Biochemist: The target is bacterial single-stranded DNA-binding protein: MAGINKAILIGYLGADPEIRYTGSGMAVANFRIATTENWTNKNGERETRTEWHRIVAFGKLAEICGEYLHKGKQVYVEGRIQNRTWEDKDGNKRYITEIVATTLKMLGAPPSGGEAKELTVSPDEAIPPEEDDIPF

The starting nanobody, numbered sequentially along its chain, is: EVQLLESGGGEVQPGGSLRLSCAASGFDVHKYFMHWYRQAPGKQREWVSTIDNRGSPYYAESVKGRFTISRDNAKNTLYLQMSSLRAEDTAVYYCARYDRPDFGEMVWGQGTLVTVKP

In silico complex, binder last:
């Protein structure tokens, strides 16, 4: 029986994407987006929480991210959640949670009567390259 | 209208050098990722090099250290300086960029033939 692994996010880029290419020509884009929640707590006070999400994209989606995304851009992202671990030189385990993007829409002022641009890759194109080619 | 026109191909001996040019019209090359691809007879088109919109270059492993991608924004032209050419570099060379970001399709030039004599 298969599970579901999907994250759906709308948020703002904190910086321009970082772009790399593997030796075989696969592009990799890394960026972070912020999501903000507001609520009223038990004391009637307004609270705000901002959460940062690490987004990674591969292939043509990564190249499009590098071309069109910039700090402050609002995007819609669908992807799968991926956890990675590694040991630092002191033997301490480090943990990174990333969203491997499969669908991205740039949000903003679309053409009249139009839709926001949508960038979608097939599941095959969303497969991460070999770990030793990515400096995460 | 986006158009790309490659030139500078020809015959060279092994170890030789060539500089390919890609004259662009209908857009500014510095605003896009610009790519070089090549296709040898009977083979699939393969990636050679990319220069991003910030001017950072990227290379396929097979050409790293021998080829240099660059652009001249005033002439709106993309270049590929090729050196230490080998028989395996024989191919039609194409410049390209994405036409639409939401569909990922490429706009290709007509290509320029590079032949490295055996």
């Amino acid at each position: 029986m298969a599970g579901i692994n999907k994250a759906i996010l709308i948020g703002y880029l904190g910086a321009d994407p970082e772009i790399r290419y593997t030796g075989s020509g696969m592009a990799v884009a890394n960026f972070r987006i912020a999501t903000t929640e507001n609520w009223t707590n038990k004391n009637g006070e307004r609270e705000t929480r901002t959460e940062w999400h690490r987004i990674v994209a591969f292939g043509k989606l990564a190249e499009i991210c590098g071309e069109y995304l910039h700090k402050g851009k609002q995007v819609y992202v669908e992807g799968r959640i991926q956890n990675r671990t590694w040991e630092d030189k002191d033997g301490n385990k480090r943990y990174i949670t990333e969203i491997v993007a499969t669908t991205l829409k740039m949000l903003g002022a679309p053409p009249s009567g139009g839709e926001a641009k949508e960038l979608t890759v097939s599941p095959d194109e969303a497969i991460p390259p070999e770990e030793d080619d990515i400096p995460f | 209208e986006v158009q790309l026109l490659e030139s500078g191909g020809g015959e060279v001996q092994p170890g030789g050098s060539l500089r390919l040019s890609c004259a662009a019209s209908g857009f500014d090359v510095h605003k896009y990722f610009m790519h070089w691809y090549r296709q040898a007879p009977g083979k699939q088109r393969e990636w050679v090099s990319t220069i991003d919109n910030r001017g950072s270059p990227y290379y396929a492993e097979s050409v790293k250290g021998r080829f240099t991608i660059s652009r001249d924004n005033a002439k709106n032209t993309l270049y590929l300086q090729m050196s230490s050419l080998r028989a395996e570099d024989t191919a039609v060379y194409y410049c390209a960029r994405y036409d639409r970001p939401d569909f990922g399709e490429m706009v290709w030039g007509q290509g320029t033939l590079v032949t490295v004599k055996p």

Structural biologist: All the structures and binding outcomes here are computed predictions, not measurements.

Biochemist: The first candidate changes the binder's glutamate 105 to lysine, in CDR3. Is that positive, negative or null for affinity?

Structural biologist: Positive, the prediction says, so it becomes the baseline. Neither residue steadily touches the target. Elsewhere, the binder gains contacts with target Tyr21, Glu63 and Glu67 and loses others with Gly23, Glu63 and Tyr68. Positive charge may suit the glutamates on the target's helix, though no direct contact shows this.

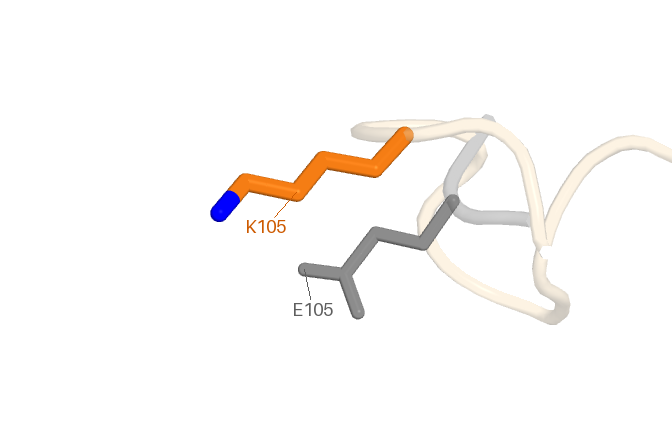
Glutamate 105 to lysine, with the old side chain gray and the new orange; target residues, blue in close-ups, are too distant to appear. In every panel, a dashed line is a polar contact in that particular model; the text follows the consensus of the predictions, so the two can differ.

Biochemist: What does phenylalanine 33 to valine, in CDR1, do to the strength of the complex?

Structural biologist: It is predicted to weaken it greatly. Phe33 rests against target Ile19 and Tyr21 on a strand and Glu63, Gly66 and Glu67 on the helix. With valine, the binder cannot be placed reliably, perhaps because bridging both surfaces takes phenylalanine's particular shape.

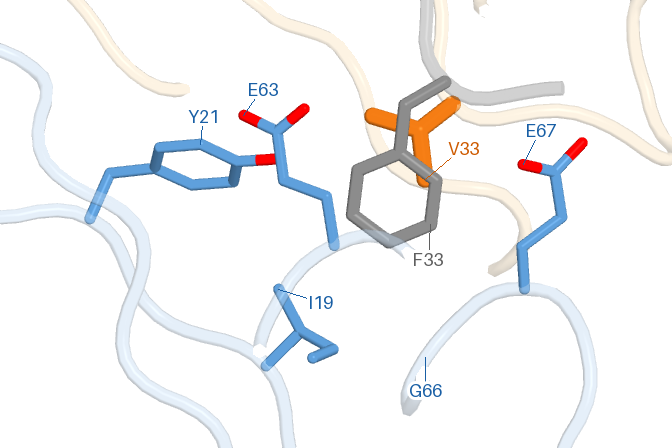
Phenylalanine 33 to valine, with target Ile19, Tyr21, Glu63, Gly66 and Glu67.

Biochemist: Does aspartate 102 to serine, in CDR3, undermine what the baseline does well?

Structural biologist: No, it is expected to keep pace. Neither small polar residue makes a lasting target contact, which may explain the tolerance. The baseline keeps aspartate.

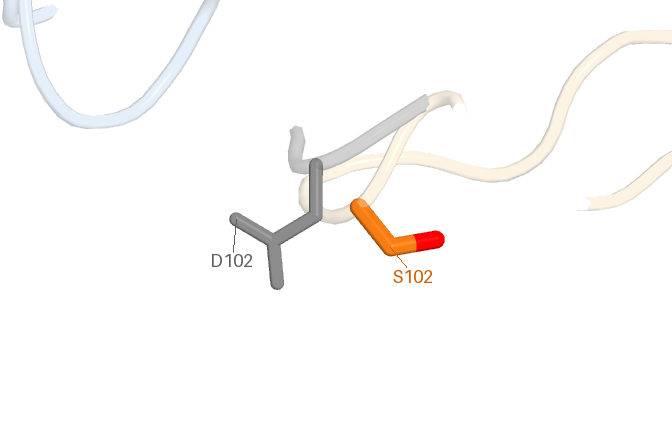
Aspartate 102 to serine, with no target residue near enough to draw.

Biochemist: Is the interaction likely to be reinforced by phenylalanine 33 to aspartate?

Structural biologist: No, it is predicted to be severely undermined, and no dependable arrangement emerges. Aspartate gives up the ring's packing and would probably be repelled by target Glu63 and Glu67.

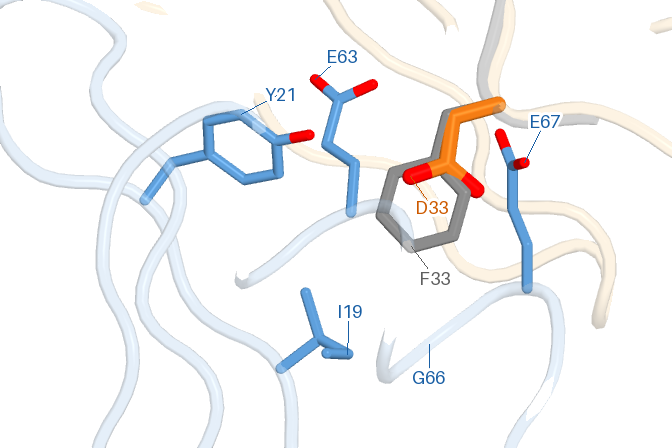
Phenylalanine 33 to aspartate, overlaid on the baseline pose beside target Ile19, Tyr21, Glu63 and Glu67.

Biochemist: Where does tyrosine 32 to arginine, in CDR1, land relative to the baseline?

Structural biologist: On par in predicted binding, so tyrosine remains. Tyr32 only grazes target Glu67, whereas arginine lies against it and forms a salt bridge. The cost of desolvating and ordering arginine may cancel that gain.

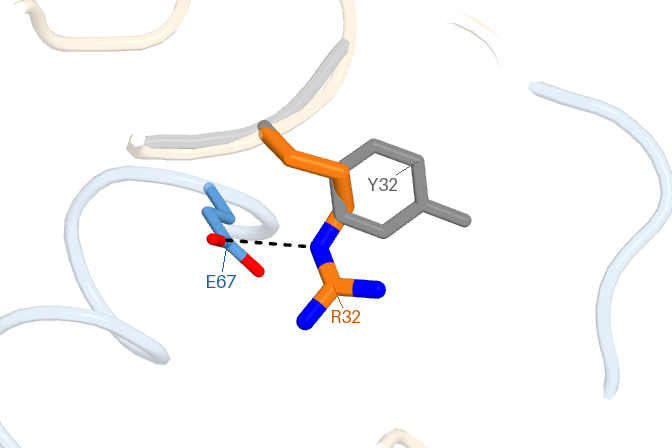
Tyrosine 32 to arginine, with target Glu67.

Biochemist: How would you rate arginine 100 to tyrosine, in CDR3, for affinity?

Structural biologist: Strongly negative, as computed. Arg100 hydrogen-bonds to target Tyr68. Tyrosine instead leans on target Ile64 and Glu67 and hydrogen-bonds to the latter, while binder Phe103 picks up target Lys117. These contacts don't explain the drop, but losing a positive charge near the glutamates might.

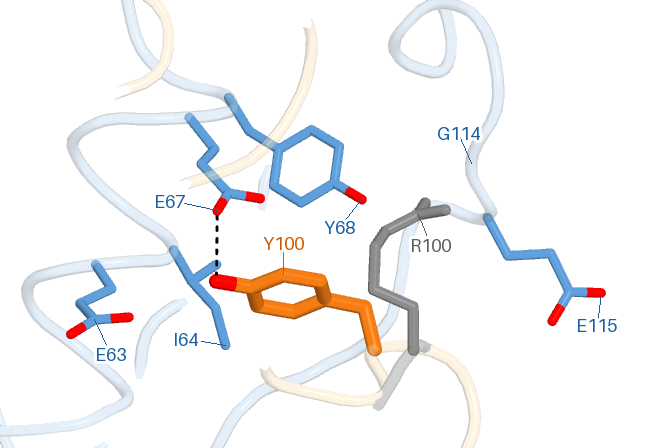
Arginine 100 to tyrosine, with target Glu63, Ile64, Glu67 and Tyr68.

Biochemist: What does arginine 54 to histidine, in CDR2, do to the complex?

Structural biologist: It weakens the modelled complex sharply. Arg54 lies along target Asp16, forms a salt bridge with it, and hydrogen-bonds to the backbone of target Gly66 and Leu69. Histidine merely brushes Gly66. Being shorter and mostly neutral, it probably cannot maintain that network.

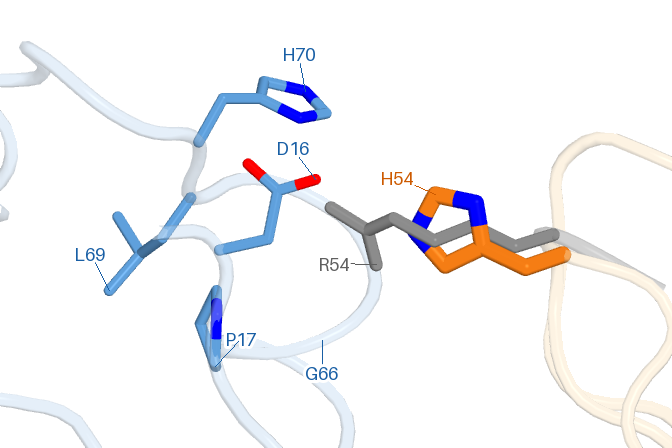
Arginine 54 to histidine, with target Asp16, Pro17, Gly66, Leu69 and His70.

Biochemist: Does glycine 104 to tyrosine, in CDR3, undermine the baseline?

Structural biologist: Yes, predicted binding is weaker. Gly104 hardly meets target Lys60. Tyrosine presses against target Lys60 and Leu119 and hydrogen-bonds to the backbone of Glu118 and Thr120, and hydrogen bonds to target Gly23 and Glu63 return elsewhere. However, binder Phe33 loses its packing with target Tyr21 and Glu63 and its backbone hydrogen bond to Glu67. That disturbance seems to outweigh the additions.

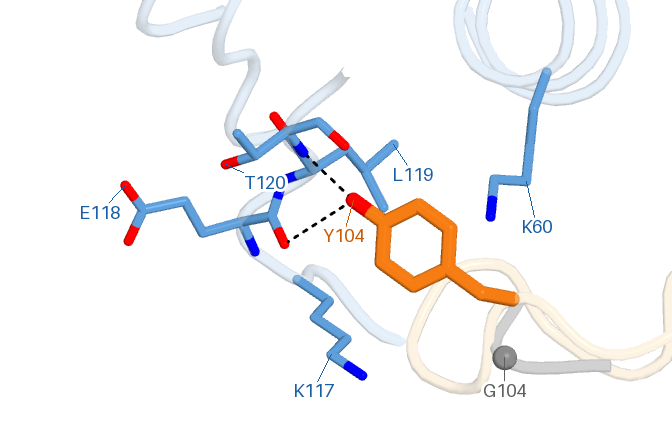
Glycine 104 to tyrosine in the new pose, with target Lys60, Lys117, Glu118, Leu119 and Thr120.

Biochemist: Is tyrosine 58 to isoleucine, in CDR2, likely to reinforce the interaction?

Structural biologist: No, binding is expected to be much weaker. Tyr58 sits against target Ile19 and Tyr21 and hydrogen-bonds to the Ile19 backbone. Isoleucine leaves the binder's placement uncertain, plausibly because it offers neither a flat ring nor a hydroxyl to that strand.

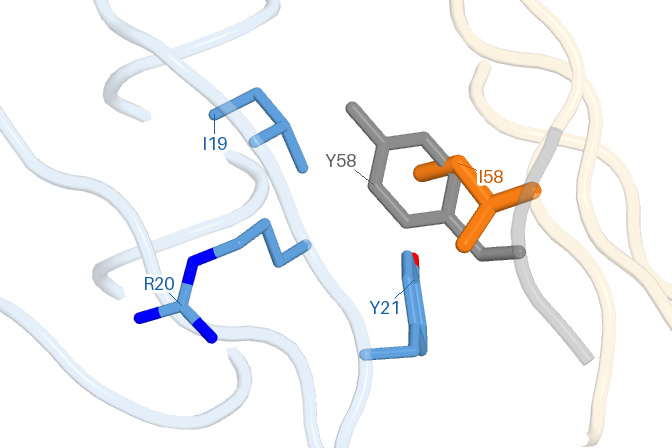
Tyrosine 58 to isoleucine, with target Ile19, Arg20 and Tyr21.

Biochemist: Where does the phenylalanine 33 to asparagine candidate land?

Structural biologist: Far below the baseline in the prediction, with no trustworthy binding geometry. Asparagine is neutral, which suggests that losing the ring between the target's strand and helix is costly even without charge repulsion.

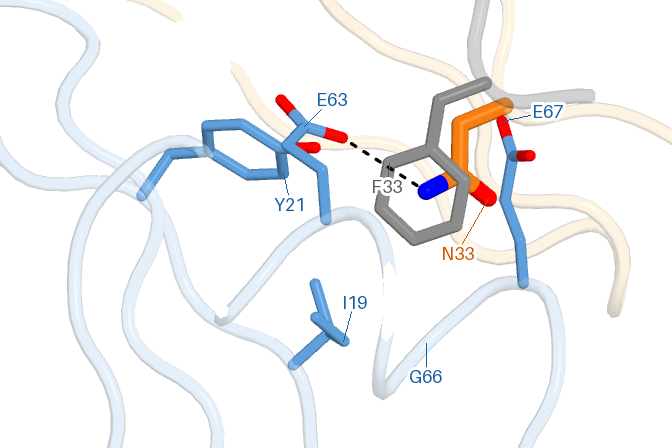
Phenylalanine 33 to asparagine, with target Ile19, Tyr21, Glu63, Gly66 and Glu67.

Biochemist: Is phenylalanine 33 to proline positive, negative or null?

Structural biologist: Very negative for predicted affinity, and the complex is poorly defined. Proline removes the aromatic surface and constrains the main chain, which may also disrupt this position's backbone hydrogen bond to target Glu67.

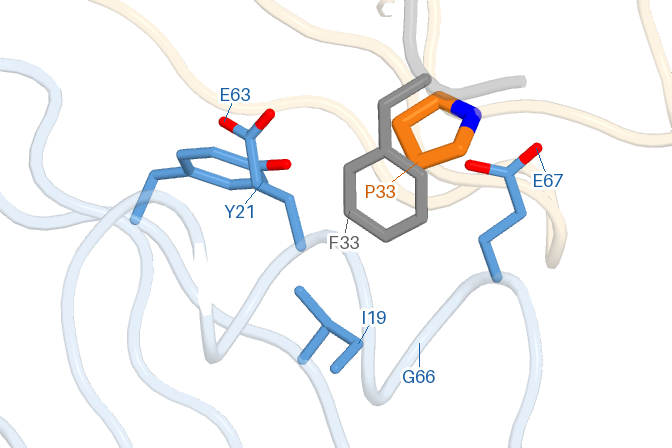
Phenylalanine 33 to proline, with target Ile19, Tyr21, Glu63, Gly66 and Glu67.

Biochemist: What does tyrosine 98 to glutamate, in CDR3, do to binding strength?

Structural biologist: It is computed to reduce it greatly. Tyr98 rests on target Lys60 and Glu63, but with glutamate no convincing complex appears. Repulsion from target Glu63 and Glu67 could outweigh any attraction to Lys60.

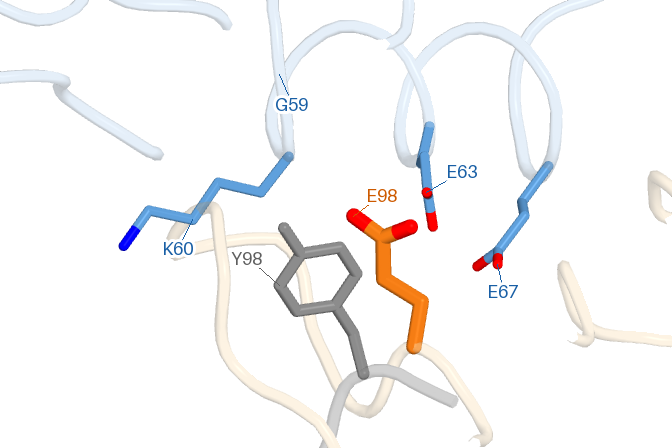
Tyrosine 98 to glutamate, overlaid on the baseline pose beside target Gly59, Lys60, Glu63 and Glu67.

Biochemist: Does tyrosine 98 to asparagine undermine what the baseline does well?

Structural biologist: No, it is predicted to build on it, and Asn98 joins Lys105 in the new baseline. Packing against target Lys60 and Glu63 gives way to hydrogen bonds with both. A neutral amide both donates and accepts, which probably suits this oppositely charged pair. Elsewhere, binder Trp47 and Glu61 gain contacts with target Ser24 and Gly23, while binder His35 and Asn53 lose theirs with Glu63 and Glu67.

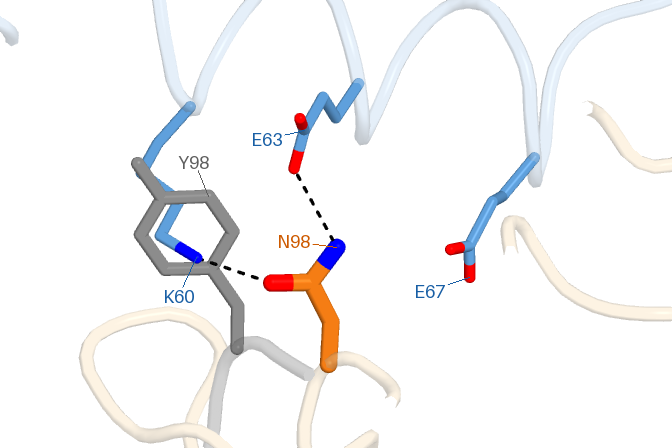
Tyrosine 98 to asparagine, with target Lys60, Glu63 and Glu67.

Biochemist: Is the interaction likely to be reinforced by aspartate 102 to leucine?

Structural biologist: No, modelled binding falls steeply. Asp102 only skims target Lys117, and leucine finds no steady partner. Yet the binder shifts, losing contacts with target Arg20, Gly23 and Ser24. Since serine was tolerated in the earlier baseline, this loop may need a small polar residue here to hold its shape.

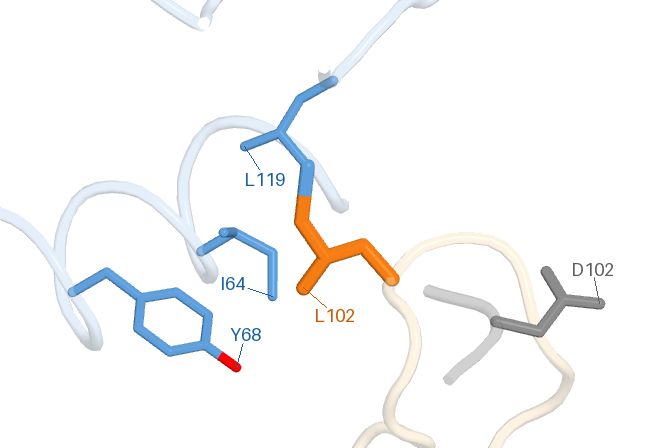
Aspartate 102 to leucine in the new pose, with target Ile64, Tyr68 and Leu119.

Biochemist: Where does phenylalanine 33 to tyrosine land relative to the baseline?

Structural biologist: Far below it in predicted binding, with no reliable placement. Tyrosine adds only a hydroxyl, so the site between the target's strand and helix may lack the room or a hydrogen-bond partner for it.

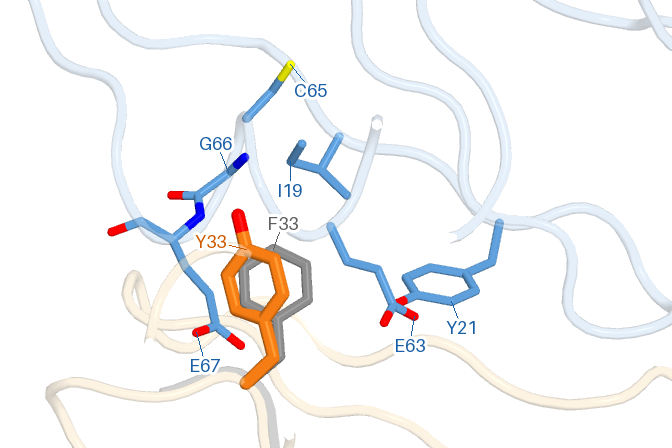
Phenylalanine 33 to tyrosine, overlaid on the baseline pose beside target Ile19, Tyr21, Glu63, Cys65, Gly66 and Glu67.

Biochemist: Which design is best overall?

Structural biologist: The one combining glutamate 105 to lysine and tyrosine 98 to asparagine. It is predicted to bind far better than the start, with moderate confidence in its interface. Its sequence is: EVQLLESGGGEVQPGGSLRLSCAASGFDVHKYFMHWYRQAPGKQREWVSTIDNRGSPYYAESVKGRFTISRDNAKNTLYLQMSSLRAEDTAVYYCARNDRPDFGKMVWGQGTLVTVKP

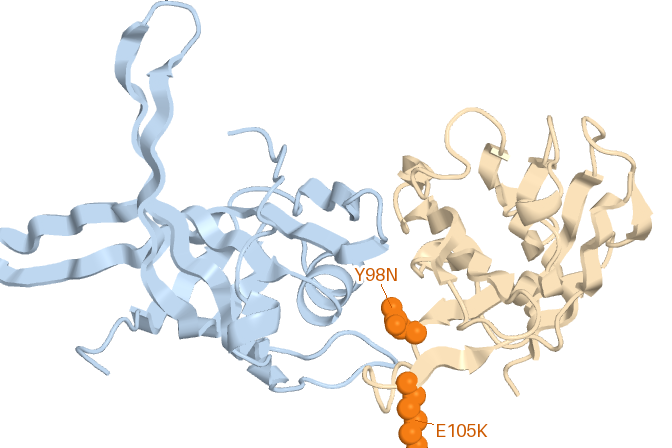
The final complex, target pale blue and binder pale orange, with binder Lys105 and Asn98 as orange spheres.

Biochemist: What does this target want from a binder?

Structural biologist: The predictions favor phenylalanine at binder position 33, bridging the target's strand and helix, and tyrosine at 58, bonding to that strand. They favor arginine at 54 for target Asp16 and nearby backbone, and at 100 for target Glu67 and Tyr68. A neutral amide at 98 suits target Lys60 and Glu63, and lysine is preferred to glutamate at 105. Binder Trp47, Thr50, Glu61 and Phe103 also meet the target, though no candidate tests them.

The predictions argue against replacing Phe33, even with tyrosine, and against acidic side chains facing the helix glutamates. They also disfavor bulk at 102 and 104, where leucine and tyrosine each cost contacts elsewhere in the interface.